Reading mutations in a minibinder against 8-oxo-dGTP diphosphatase

The surface this binder covers is a long helix at the start of the target's chain, together with nearby loops and strands. The target is 8-oxo-dGTP diphosphatase from Bacteriovorax sp. Seq25_V, and the binder is a 69-residue protein with three helices.

Target sequence: MASLIDYAQQTGQLFKKCVEKHMRKFISFAMPIRTSREGITFYFQERKEAGALDGKLEFPGGKIEINESPVEACIREFEEEVGPRIAEPRFLQFSIDQFDYEDRQVQLYSFYLEVTDEDQFTDSLISKFIPFEMMKNEVIKLNLLDANFSIVMKFLEFKKSNIIGA

Starting binder: SVVPKETEQKAKFSVENDPGNKAAPLLYSLILRFKAAFAIAMSTTDPKEKARAEAEMRRIHKILEKMAQ

Predicted complex (target, then binder):
């Protein structure tokens, strides 16, 4: 039998595998945007991988780590994937959403970030303008994953209400 | 659909703060029990206590093996 220390290390590796397999995934992501009276420009990344998800548009983000807040994860993932370390107050939380799939459960913390002319990182992103007029039809054309489609539509309704107003 | 309070945005993520994760209480219970048994097994001078602690470590390891498959 392996030493107790070796056995504890092996058990730690099993625990890590169990966490990866069975725990609900907690994801934080940011929607970089530019607001106008007519609509919203979203800035996406293009997913680069073999298979059906290759070329899909998505937002910068990723898994929230142990001892990390959702906004801390958003900052870290944005820095890792896009480049700059954006100051925390620039990330505004929009929504917390749950999506249950057959093989996994996901909880998403979405943030948004109003970009300015000083934000050079937008040069590396894919911009898509969505007018408030016919916005559902325009978002359908983006062919987003269902969770991203749902969140983008909810965000457009939120912004439309605040810009067009009563 | 309501924007969470700022305190929720800044709170550290932990298993205790995740009410929707069905597996988290079990996994955390198992690893806490394992760590406690390991600490006893490494520190005790009582052979019976050591044997019980080592048996607990083995039980938890086997449960984790099945969960990892």

All structures and binding effects here come from a model's assessment of the interface, and none is measured. Every mutation is in the binder, and each candidate is built from the best design so far and compared with it.

What does H61→W do in the binder's third helix?

Prediction: The candidate is far less likely to bind, by the model. The histidine lies against target Y7, Q10 and L14 and hydrogen-bonds to target T11. With tryptophan, the model cannot place the binder reliably, so there are no new contacts to explain the result. The starting design stays.

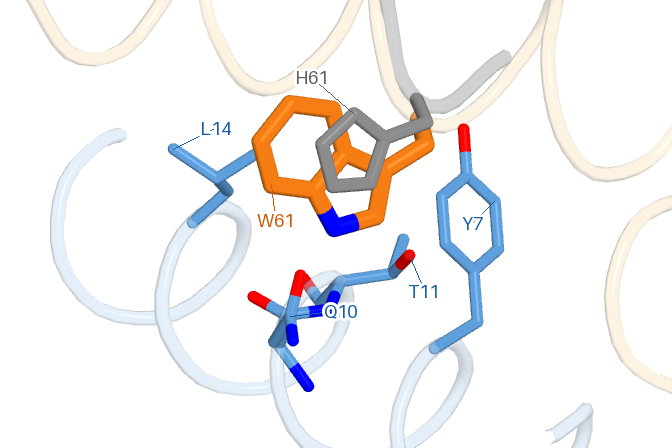
H61→W, laid onto the earlier design's pose, with the old side chain gray, the new one orange and target Y7, Q10, T11 and L14 blue. These views use one predicted model apiece and draw its polar contacts as dashes; the text counts only contacts that most of the models share.

How do K10→F and S14→A in the first helix fare with E49→K in the third?

Prediction: They are predicted to improve binding. K10 only grazes target S69 and E88, and S14 has no steady partner. Now the binder shifts, with F10 against target V19, M23 and F26, and A14 against M23 and F26. Position 49 has no steady target contact either way. Covering this hydrophobic patch with nonpolar side chains plausibly helps, though no mutation is tested alone. All three are carried forward.

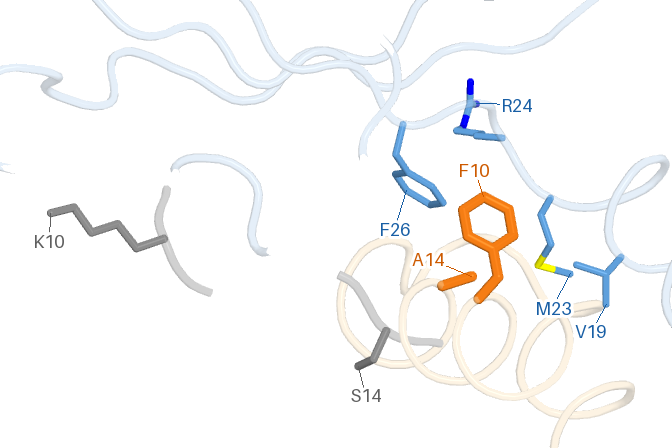
K10→F and S14→A by target V19, M23, R24 and F26, with the old binder laid onto the new pose.

What follows from N21→R in a loop, with F38→L and A41→R in the second helix?

Prediction: By the model, binding becomes less likely. R21 lacks the asparagine's hydrogen bond to the backbone of target H22. The smaller L38 keeps target A8 but loses I5, while R41 settles against target L4. That gain may not repay the losses, and the set is dropped.

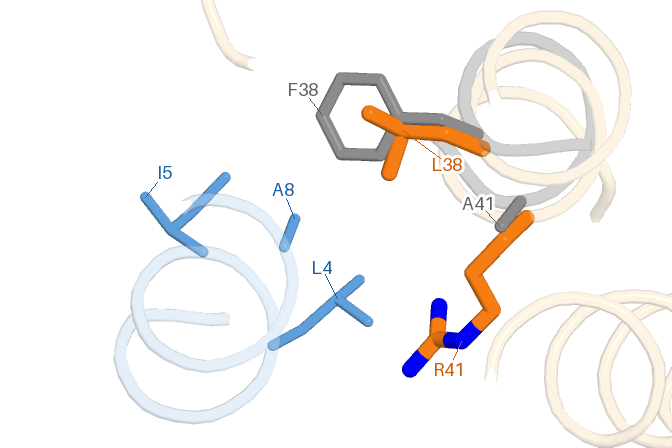
F38→L and A41→R near target L4, I5 and A8.

What does H61→W do now that the binder's pose has shifted?

Prediction: Expected binding is about the same. Tryptophan keeps target Y7, T11 and L14 and adds Q10, but gives up the hydrogen bond to T11. The broader ring may offset the lost bond. H61 stays, and the contrast with the first candidate shows that a mutation's effect can depend on the design around it.

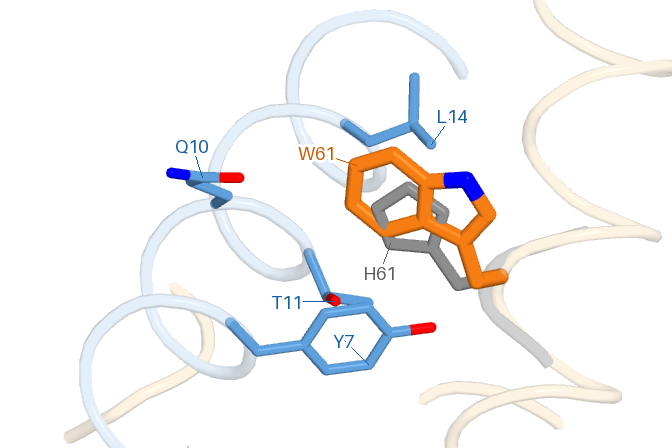
H61→W beside target Y7, Q10, T11 and L14.

How does the binder respond to V2→A near its start, T7→F in the first helix and A23→M in the second?

Prediction: The combination is predicted to impair binding. Positions 2 and 23 keep their target partners, A8 and H22. T7 meets target F15, K16 and V19, whereas F7 meets K16 and I66. The ring may fit poorly against the hydrophobic face of the target helix. None is kept.

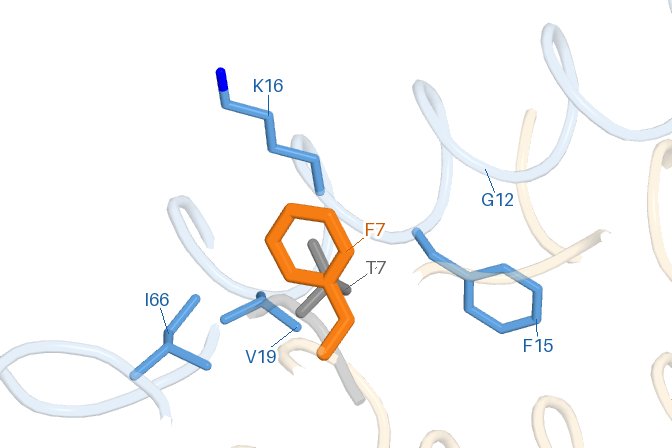
T7→F among target G12, F15, K16, V19 and I66.

What about A14→I, D18→E in the loop after the first helix, and F38→Y?

Prediction: This candidate is less likely to bind, by the model. D18 forms a salt bridge with target R24 and a hydrogen bond with target Q98. Glutamate has the same charge but is longer, and makes neither. I14 loses target F26, and Y38 loses target I5. Any of these losses could matter, and the set is discarded.

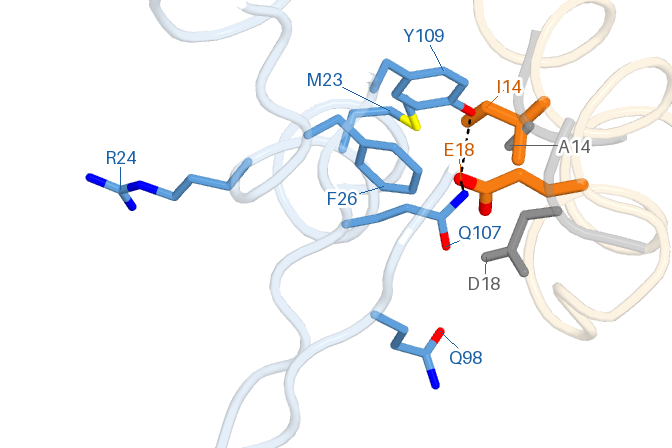
D18→E and A14→I with target M23, R24, F26, Q98, Q107 and Y109.

What happens with E65→G, late in the third helix?

Prediction: The model sees little change in binding. Glutamate and glycine both only brush target L14, so the side chain seems to contribute little. E65 stays.

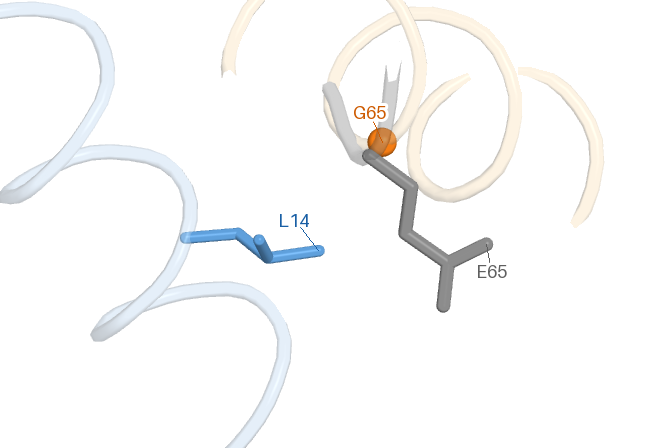
E65→G next to target L14.

How does Q9→R in the first helix fare with M57→R and L64→F in the third?

Prediction: Modelled binding is impaired. R9 loses the glutamine's hydrogen bond to target N67, and charged R57 only skims target L4 and A8, which methionine covers. F64 adds target T11 to the leucine's L14, F15 and C18, but binder L30, F34 and I60 all lose target F15. The ring may crowd its neighbors, though it cannot be singled out. The set is dropped.

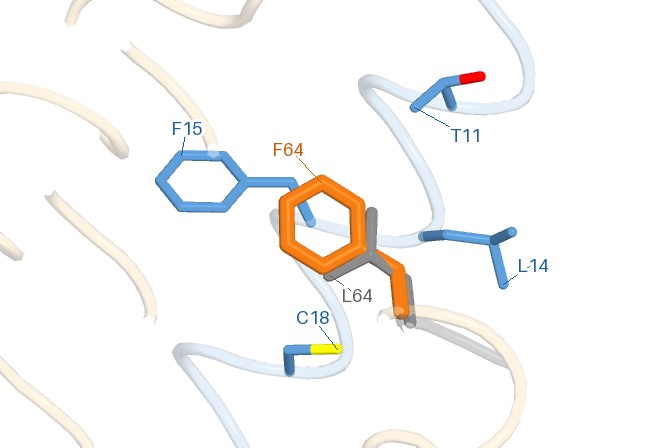
L64→F against target T11, L14, F15 and C18.

What comes of F13→Y, F34→L and L64→W, one in each helix?

Prediction: Binding is far less likely, by the model. Beforehand, F13 rests on target F26, F34 on target A8, T11 and F15, and L64 on target L14, F15 and C18. The candidate has no dependable placement, so the cause is unclear, although all three mutations alter hydrophobic contact positions. None is carried forward.

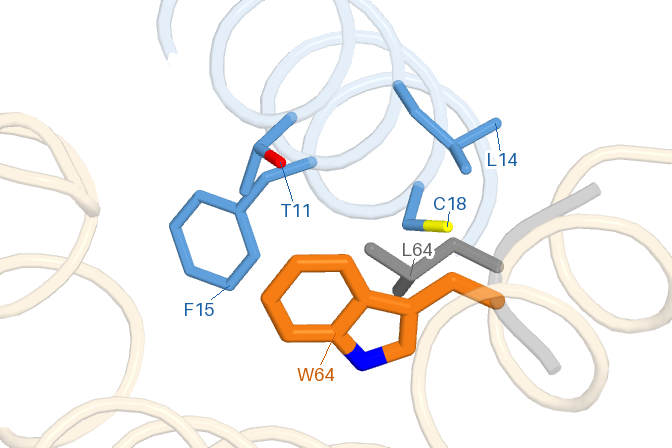
L64→W with target T11, L14, F15 and C18.

What is the effect of L27→E in the second helix, with M57→A and R58→P?

Prediction: These mutations are expected to impair binding. E27 gains a hydrogen bond to target H22, but puts a charge against target C18 and V19, where leucine is a natural fit. A57 trades target L4 and A8 for Y7. P58 still meets target Y7, though proline may strain the helix. The set is left behind.

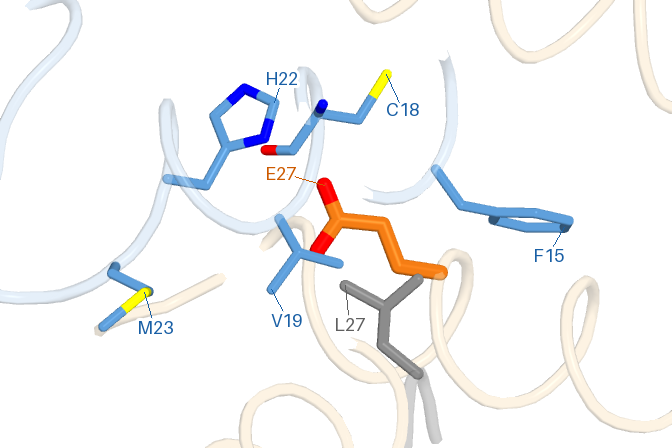
L27→E among target F15, C18, V19, H22 and M23.

How do Q9→K and two mutations near the chain ends, P4→R and A68→F, work out?

Prediction: The model rates binding as less likely. P4 sits against target G12, whereas R4 brings a positive charge close to target K16. K9 loses target I66 and the hydrogen bond to N67. F68 adds contact with target L14 and K21, perhaps too little to compensate. None is kept.

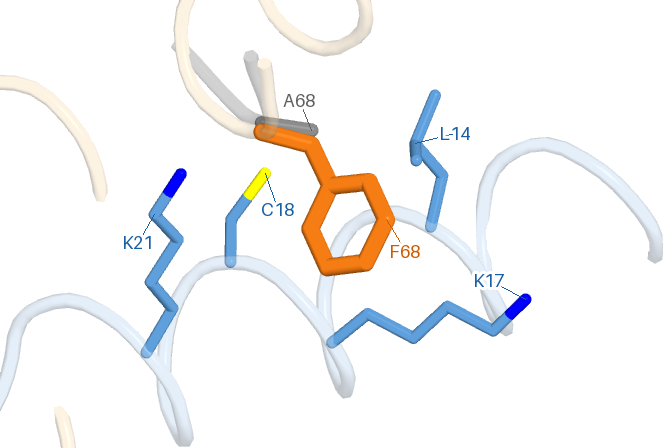
A68→F beside target L14, K17, C18 and K21.

And P4→A with E65→Q and A68→R?

Prediction: Computed binding is essentially unchanged. A4 lets go of target G12, and Q65, like glutamate, only grazes target L14. R68 keeps the backbone hydrogen bond to target K21 and reaches L14, but sits near the like charge of target K17. These edge positions seem tolerant, or small effects cancel. The best design so far stays.

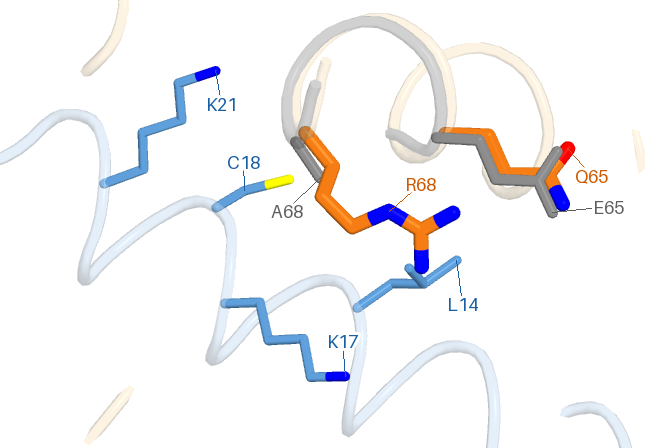
A68→R and E65→Q near target L14, K17, C18 and K21.

What does A11→L do in the first helix?

Prediction: The candidate is more likely to bind, by the model. Alanine scarcely reaches target V19, while leucine lies against both V19 and M23, beside binder F10. Binder T7 gives up target K16 and V19, and binder V3 loses target F15. Because this is a lone mutation, the gain belongs to the leucine, probably through fuller coverage of the hydrophobic patch. It is carried forward.

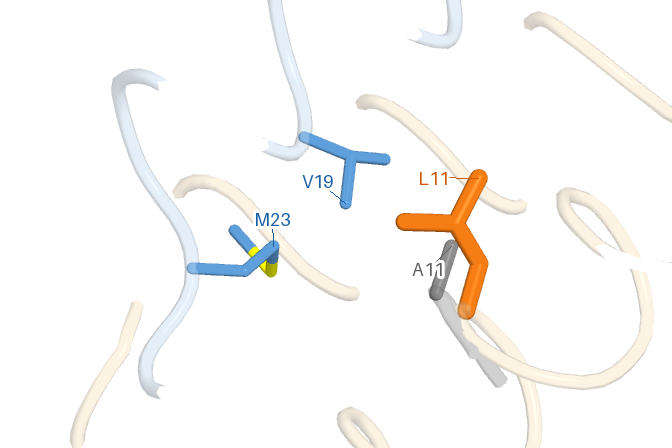
A11→L next to target V19 and M23.

What follows from A24→M in the second helix, with F38→H and L64→N?

Prediction: A large impairment of binding is predicted. M24 adds target H22 to its contact with M23. H38 hardly reaches target A8, where phenylalanine covers L4, I5 and A8. N64 keeps the leucine's partners, but sets a polar amide against target L14, F15 and C18. Polar groups at these two hydrophobic sites are a plausible cause, and the set is dropped.

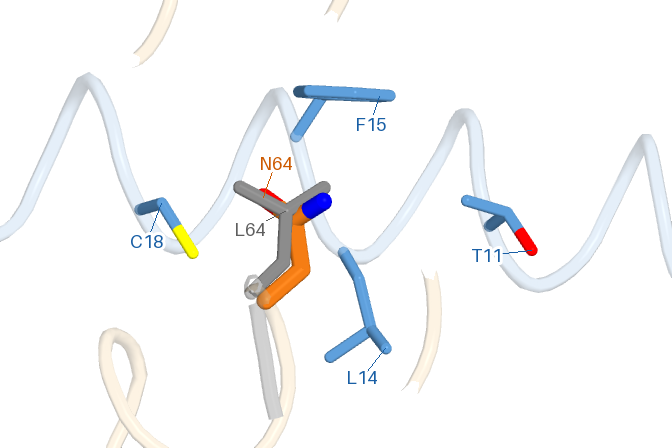
L64→N beside target T11, L14, F15 and C18.

How does E65→G fare with binder L11 in place?

Prediction: Again, modelled binding hardly moves. E65 now rests against target L14, and glycine gives up most of that contact, which appears to matter little. E65 is retained.

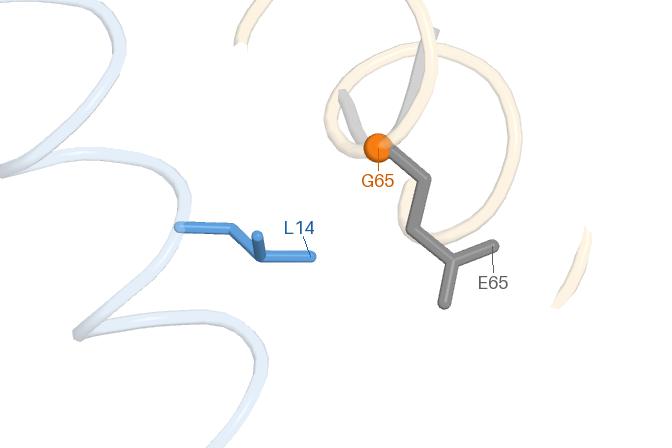
E65→G alongside target L14.

What happens with A14→W?

Prediction: By the model, the candidate is much less likely to bind. Alanine touches target F26, and tryptophan spreads across V19, H22, M23 and F26. However, binder L11 loses target M23, and binder D18 loses target F26 and its hydrogen bond to Q98. The large ring seems to displace useful neighbors, which fits the setback in the candidate carrying isoleucine here. A14 stays.

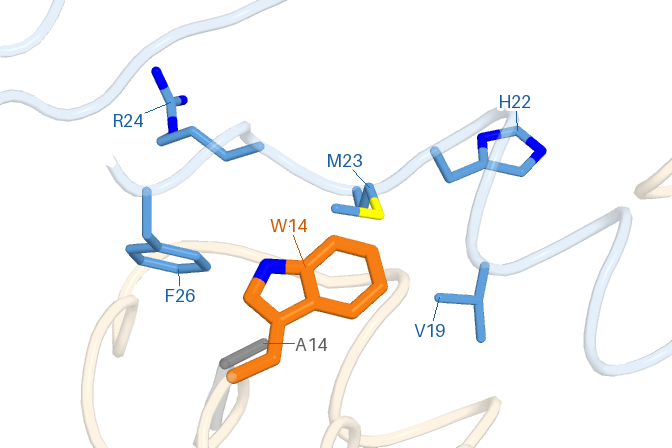
A14→W among target V19, H22, M23, R24 and F26.

The best design overall carries K10→F, A11→L, S14→A and E49→K. The model places it with confidence and rates it far more likely to bind than the starting design.

Final binder: SVVPKETEQFLKFAVENDPGNKAAPLLYSLILRFKAAFAIAMSTTDPKKKARAEAEMRRIHKILEKMAQ

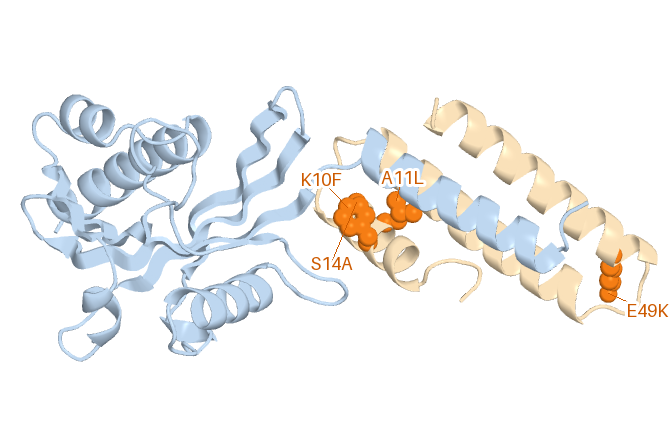
The final complex, with the target pale blue, the binder pale orange and the side chains that differ from the start as orange spheres.

For this target, the predictions favor nonpolar coverage of two neighboring areas. The patch at target V19, M23 and F26 suits binder F10 and L11, with F13 alongside and a small alanine at 14. The stripe along the target helix, from L4 and I5 through A8 and F15 to C18, suits phenylalanine at binder 34 and 38, leucine at 27 and 64, and methionine at 57. Support for the stripe comes from grouped mutations, so each position is less certain.

Around these areas, the predictions favor keeping polar side chains of the right length: binder D18 for target R24 and Q98, Q9 for target N67, and N21 for the backbone of target H22. Binder H61 hydrogen-bonds to target T11, although tryptophan is tolerated after the pose shifts. Position 65 accepts varied side chains.

The predictions argue against bulk at binder 14 and, more tentatively, against polar or charged groups on the hydrophobic stripe, large rings at 7 or 64, and a positive charge near target K16. Judge a larger side chain by the contacts its neighbors lose as well as those it gains.